The target is the crAss001_48 related protein from Weeksellaceae, possibly a single domain of it.

Target sequence: MNDIQSVIDRLENINANLENPHMPDAIHVEALKEIIPEVIQELKEMKNKKSIALYPHQERVVIELKELTKKRDDLLAFFDTPTCKGMENQDQNLLTIQLEIMDSYIRILEVRIDRFHELNYKEQNPSPKNKIC

Starting binder: DRAARRAFRALRRADSSANTVYFGAYQLYYYRQNGGRFLEEDTEEALSYFPFDPKTARTLRRIMRRFLRRQ

A model of the two together, with the target as the first chain:
């Protein structure tokens, strides 16, 4: 589950609590004064992480992902052709396995790119600020 | 109000869900209504209003009992 889904889940939980009939309005106000700034900060951090530029060696992985995705899409389109449908079943099975391997590799490259953004973000934002107080 | 804020922070360190924020807000509200005192009744009533799993409920209850004993 990615960071966006985590924020969505939290917002849904907040909305459910707003419908709780056992909570006076003052409790809603007090809870929201804690929750809203936290959600805003989480969204700002997600925005900042995605804006972090990649180093050249990391960018080559982005290029590899783009090229692999194109090849995977071409293979997927080939399954719809009369040429593919005329193939022996065992050859179609091999192409299906190939597609699954390409999908797994794509997933790994995506995770590595997300990790590059995290590492570069940490490099620009080292230690937590409250440690120096 | 200071004791209630310390309890709120302790609850938040134990669980980050919106339900726990509401549990803490409930405790702060009734702490004020009770003249600056925590009541075990308020803890148990609040726990009944939210679908906490048993492990989380035990943790929140233990935290509140610590603050009850100190007052």

All structures and binding effects described here are computed predictions, and none is an experimental measurement.

The first trial makes two changes to the binder, F50I and A57R. Phe50 sits in a loop against target Met23, while Ala57, in helix 4, has no lasting contact with the target. The result is a better predicted binder and becomes the parent sequence. Ile50 keeps the Met23 contact, and Arg57 makes none. Next door, binder Tyr49 leaves Met23 and gains a backbone hydrogen bond to target Asn20. The smaller side chain may let the loop settle better, though the two changes aren't separated.

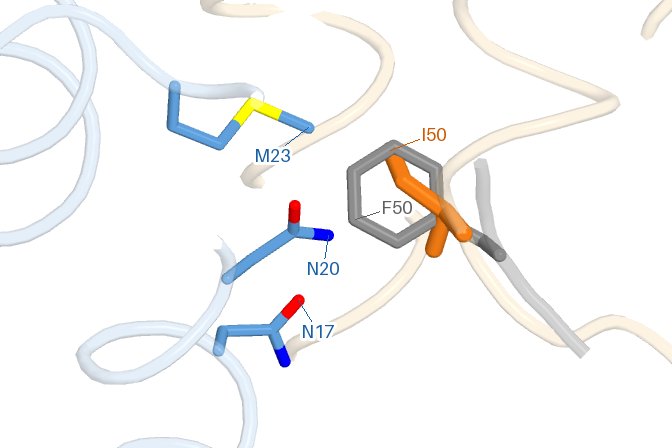
F50I near target Asn17, Asn20 and Met23, with the old side chain gray, the new one orange and target residues blue. Here and below, any dashes link polar atoms that lie close in one sampled model; only those that persist from model to model count as bonds in the text.

Next come S16R and L68A. Binder Ser16, in a loop, only grazes target Arg10, and Leu68 in helix 4 has no regular target partner. Predicted affinity is lower, so neither is kept. Arg16 forms salt bridges with target Glu38 and Glu42 but also brings its positive charge close to Arg10. Repulsion could offset the new bridges, or losing the leucine could weaken the binder's own fold.

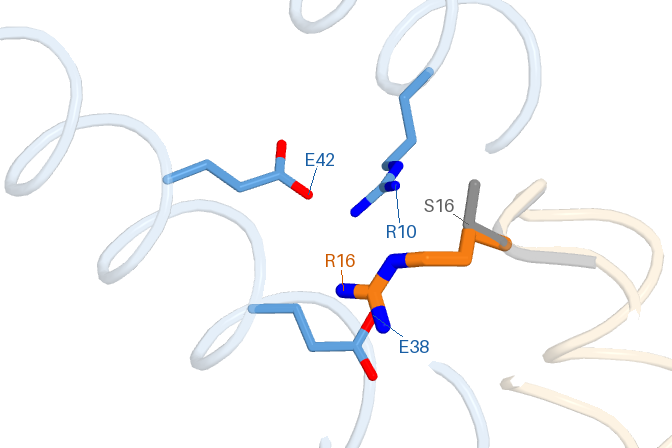
S16R with target Arg10, Glu38 and Glu42, the old binder superimposed on the new pose.

The third trial pairs R12K with Y49Q. Binder Arg12, in helix 1, forms a salt bridge with target Glu38 despite lying near target Arg10. Tyr49, in helix 3, rests on target His22 and makes the backbone bond to Asn20. Predicted binding is greatly reduced. Lys12 bridges to both Glu34 and Glu38, and Gln49 still touches His22, but the Asn20 bond is gone. Binder Ala18 and Asn19 also lose their backbone bonds to target Asn13, and Ala18 leaves Ile14. The extra salt bridge seems a poor trade for that close fit.

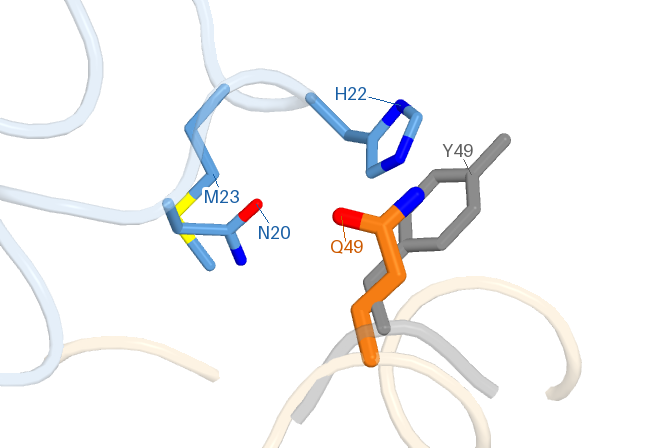
Y49Q beside target Asn20, His22 and Met23.

A18M and Y30M both fall in binder helix 2. Ala18 nestles against target Asn13 and Ile14, with a backbone hydrogen bond to Asn13, whereas Tyr30 just brushes target Pro24 and Ile27. This variant is a much poorer predicted binder. It has no reliable docked arrangement from which to read contacts. Methionine may be too long for the space alanine fills, although losing Tyr30 could also matter.

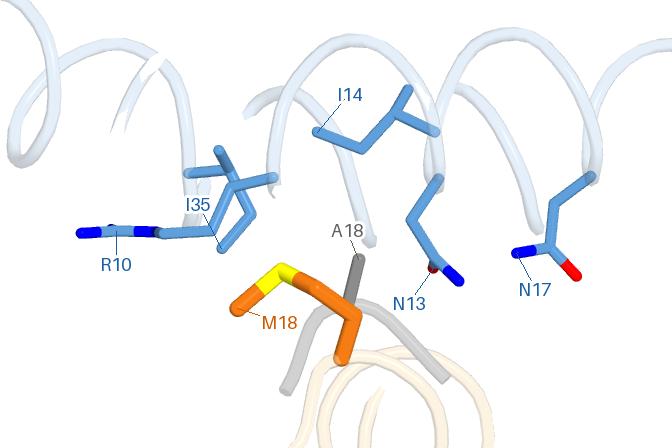
A18M with target Arg10, Asn13, Ile14, Asn17 and Ile35.

The fifth trial tries S16R again, now with Y22W. Ser16 still has only its light touch on target Arg10. Binder Tyr22, in helix 2, lies among target Asn17, Met23, Ile27, His28 and Ala31 and hydrogen-bonds to His28. Predicted affinity is much higher, and both changes enter the parent sequence. Trp22 keeps the His28 bond and gives up Ile27, but reaches Ile14, Leu18 and Leu32. Arg16 makes a salt bridge to target Glu38 and a backbone hydrogen bond to Arg10, while binder Asn19 loses its backbone bond to Asn13. The larger indole ring probably fills a hydrophobic pocket that tyrosine only partly occupies, though Arg16 may share the credit.

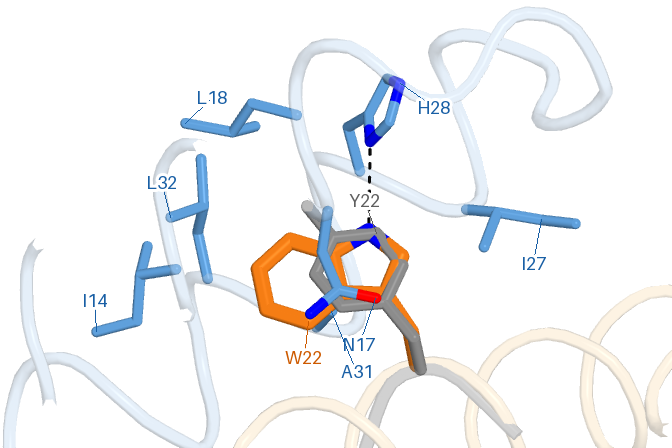
Y22W among target Ile14, Asn17, Leu18, Ile27, His28, Ala31 and Leu32.

F8H and R32V follow. Binder Phe8, in helix 1, leans on target Glu34, and Arg32, in helix 2, forms a salt bridge with target Glu30. The pair is expected to hurt binding badly, and no dependable pose emerges. Valine cannot pair with a glutamate and is less suited to helices than arginine, while histidine offers less nonpolar surface than phenylalanine. Either could be responsible.

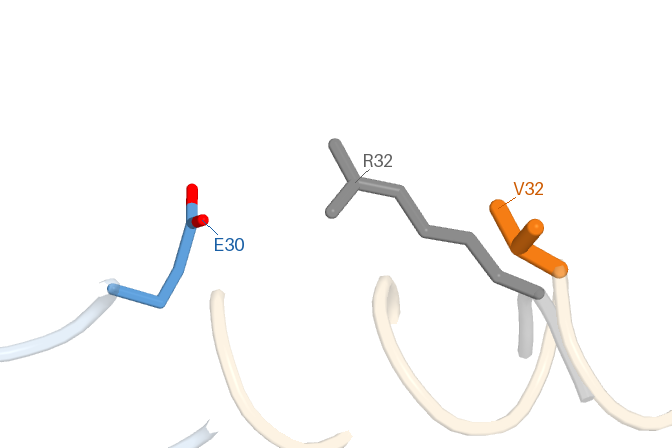
R32V opposite target Glu30, with the variant superimposed on the parent's pose.

The seventh trial combines R16L and L28I. Binder Arg16 holds target Glu38 and Arg10, and Leu28 in helix 2 lies against target Glu30. Predicted binding drops sharply, with the binder's placement left uncertain. Leucine at position 16 cannot make the salt bridge. Isoleucine branches closer to the backbone than leucine, so it may also sit less comfortably in helix 2.

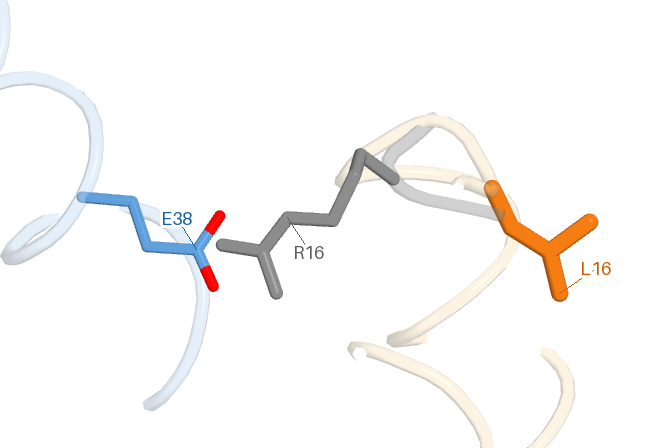
R16L near target Glu38, with the variant overlaid on the parent's pose.

With A3L and F67Y, the changes fall in binder helices 1 and 4, where neither original residue consistently touches the target. Predicted binding is improved, and this becomes the parent sequence. Leu3 and Tyr67 make no lasting target contacts either, so the interface doesn't explain the gain. An effect on the binder's own packing is one possibility.

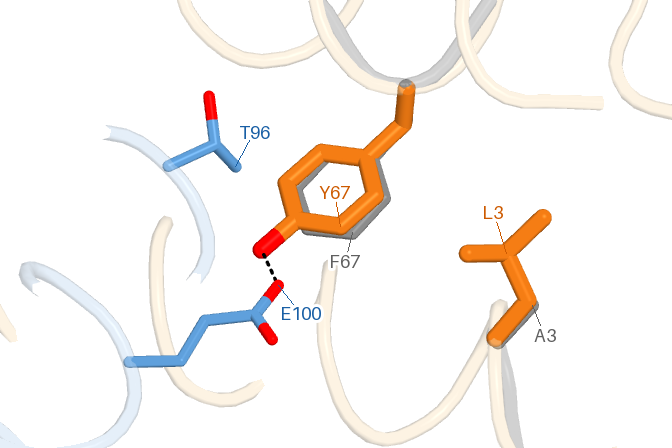
F67Y and A3L with target Thr96 and Glu100, the old binder superimposed on the new pose.

The ninth trial is W22Y with R70A. Binder Trp22 occupies the pocket that includes target Ile14, Leu18 and Leu32, and Arg70, near the end of helix 4, has no persistent target contact. The variant is a far poorer predicted binder. Tyr22 keeps the His28 bond and touches Ile27 and Ile35, but no longer reaches Ile14, Leu18 or Leu32. Binder Arg16 also loses its backbone bond to Arg10. New contacts appear from binder Ala14, Arg58 and Thr59 to target Arg72, Asp80 and Leu76, respectively, but apparently don't compensate for the emptier pocket.

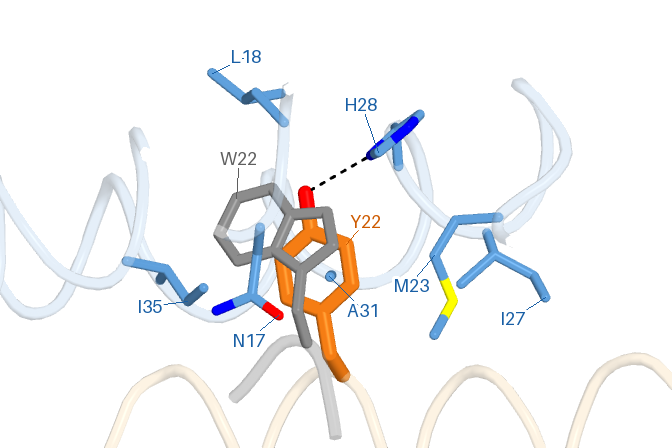
W22Y with target Asn17, Leu18, Met23, Ile27, His28, Ala31 and Ile35.

W22Y is then paired with R62E. The parent's Trp22 fills the same pocket, and Arg62 in helix 4 has no regular contact with the target. Predicted affinity is much lower. Glu62 finds no partner, Tyr22 again falls short of target Ile14, Leu18 and Leu32, and the bond from binder Arg16 to target Arg10 disappears. A similar loss with a different companion change points toward position 22.

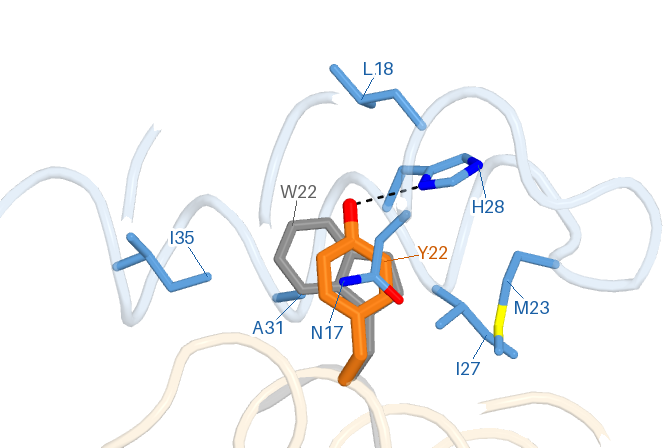
W22Y surrounded by target Asn17, Leu18, Met23, Ile27, His28, Ala31 and Ile35.

The eleventh trial makes R13Y and I50F. Binder Arg13, in helix 1, doesn't steadily engage the target, while Ile50 sits on target Met23. Together they are expected to hurt binding. Tyr13 adds no contact. Phe50 stays on Met23 and binder Tyr49 returns to it, while Trp22 trades its packing against target His28 for Ile35. Along with the first trial, this suggests isoleucine suits position 50 better, although both comparisons include a second change.

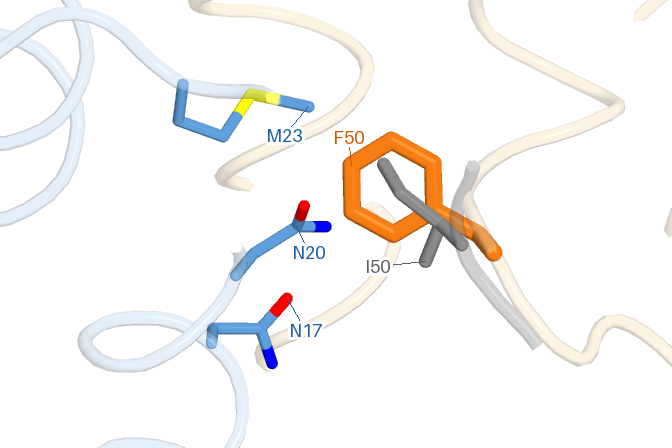
I50F beside target Asn17, Asn20 and Met23.

R9D and Y67N replace residues in binder helices 1 and 4, neither of which has a stable target partner. Predicted binding is severely reduced, and the complex has no trustworthy arrangement. Lost side-chain contacts can't account for that. Aspartate and asparagine are both weak helix formers, so the fold may suffer, and the charge reversal may be unwelcome near an acidic target surface.

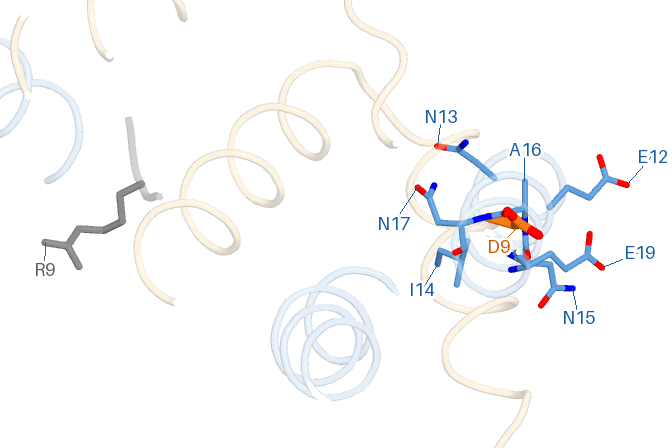
R9D with the target stretch from Glu12 to Asn17 and Glu19, the variant overlaid on the parent's pose.

Next, R12N accompanies Y67N. Binder Arg12 pairs with target Glu38 near Arg10, and Tyr67 has no lasting target contact. Predicted affinity falls a long way. Asn12 hydrogen-bonds to target Glu34 instead, and binder Arg16 loses its own bridge to Glu38, leaving that glutamate without either arginine. That is a plausible cause, but Y67N appears in both this loss and the last and may contribute.

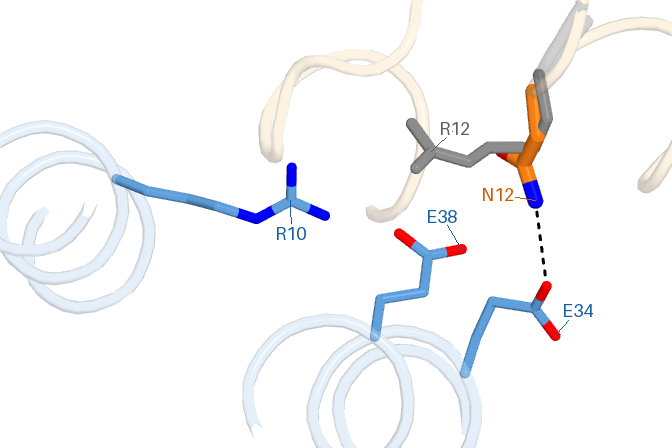
R12N with target Arg10, Glu34 and Glu38.

The fourteenth trial brings A18N and R70H. Binder Ala18 fits against target Asn13 and Ile14, while Arg70 has no steady partner. This is a poorer predicted binder than the parent sequence. Asn18 hydrogen-bonds to target Arg10 and Asn13 and touches Ile35, but gives up Ile14 and the backbone bond to Asn13. Binder Arg16 loses its Arg10 bond, and Trp22 no longer packs against His28 or Leu32. His70 adds no contact. As with methionine, extra bulk at position 18 may keep helix 2 from seating closely.

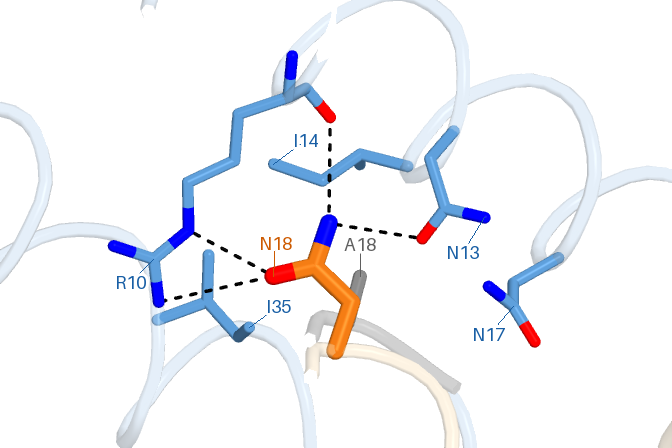
A18N among target Arg10, Asn13, Ile14, Asn17 and Ile35.

W22Y is also tried with Y49F. Binder Trp22 reaches into the hydrophobic pocket, and Tyr49 contacts target His22 and Asn20. Predicted binding is strongly reduced. Phe49 preserves both contacts and adds Met23, while binder Tyr26 shifts from Met23 to Pro24. Tyr22 once more misses target Ile14, Leu18 and Leu32, and binder Arg16 loses its Arg10 bond. Since position 49 keeps its interactions, the smaller ring at 22 is the likelier cause.

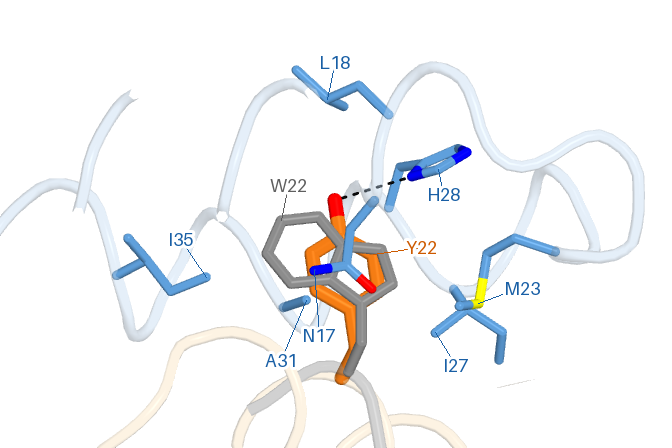
W22Y next to target Asn17, Leu18, Met23, Ile27, His28, Ala31 and Ile35.

Another trial combines R9Q and L28F. Binder Arg9 has no consistent target contact, and Leu28 rests against target Glu30. These changes are expected to hurt binding substantially. Gln9 finds no partner, Phe28 only skims Glu30, and binder Tyr49 picks up target Met23. Leucine's shape may suit this spot better than either isoleucine or a rigid ring. However, both variants lacking Arg9 also fare badly, so its positive charge could matter.

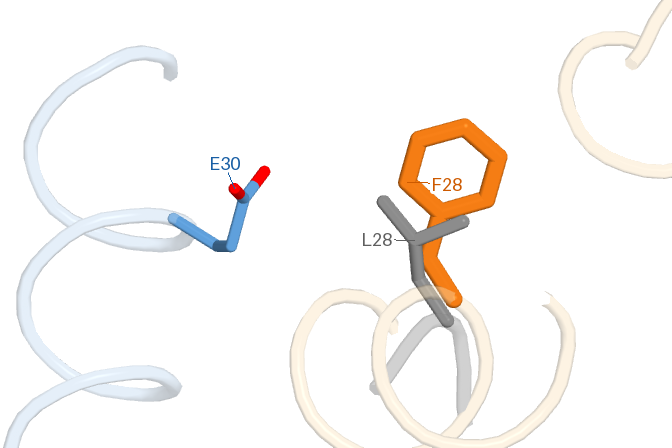
L28F opposite target Glu30.

The best design overall is the one from the eighth trial, a far better predicted binder than the start, with a confidently modelled interface. It carries A3L, S16R, Y22W, F50I, A57R and F67Y.

Final binder: DRLARRAFRALRRADRSANTVWFGAYQLYYYRQNGGRFLEEDTEEALSYIPFDPKTRRTLRRIMRRYLRRQ

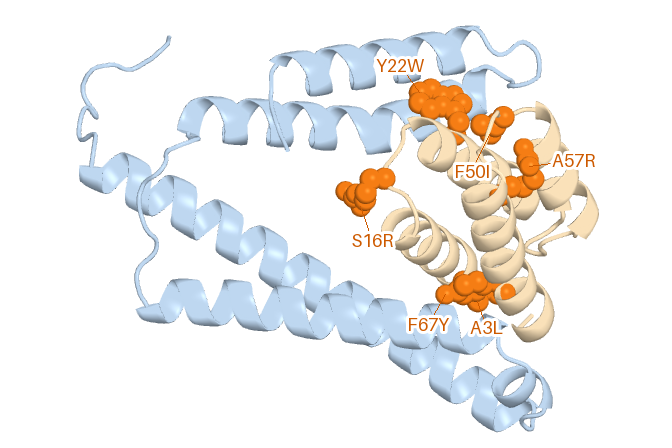
The final complex, with the target pale blue, the binder pale orange and side chains that differ from the start shown as orange spheres.

For this target, the predictions most clearly favor tryptophan at binder position 22, reaching target Ile14, Leu18 and Leu32 while hydrogen-bonding to His28. The rest of helix 2 supports it. Position 18 appears to need a small side chain against target Asn13 and Ile14, and Asn19 supplies hydrogen bonds to Asn13 and Asn17. Binder Val21, Ala25, Tyr26 and Tyr29 cover the surface around target Met23, Ala26, Ile27, Ala31 and Ile35, though they are never varied.

Around that core, the predictions favor binder arginines at 12 and 16 facing target Glu38, and at 32 facing Glu30. Binder Phe8 and Leu28 lie against target Glu34 and Glu30, an aromatic ring at 49 meets His22, and isoleucine at 50 meets Met23. Every trial changes two residues, so these individual preferences remain inferences.

The predicted losses argue against shrinking position 22, enlarging 18, reshaping 28, giving up Arg9 or the salt-bridging arginines, and putting asparagine at 67. Extra contacts alone are a poor guide, since several variants gain some while loosening the fit of helix 2 and end up with lower predicted affinity.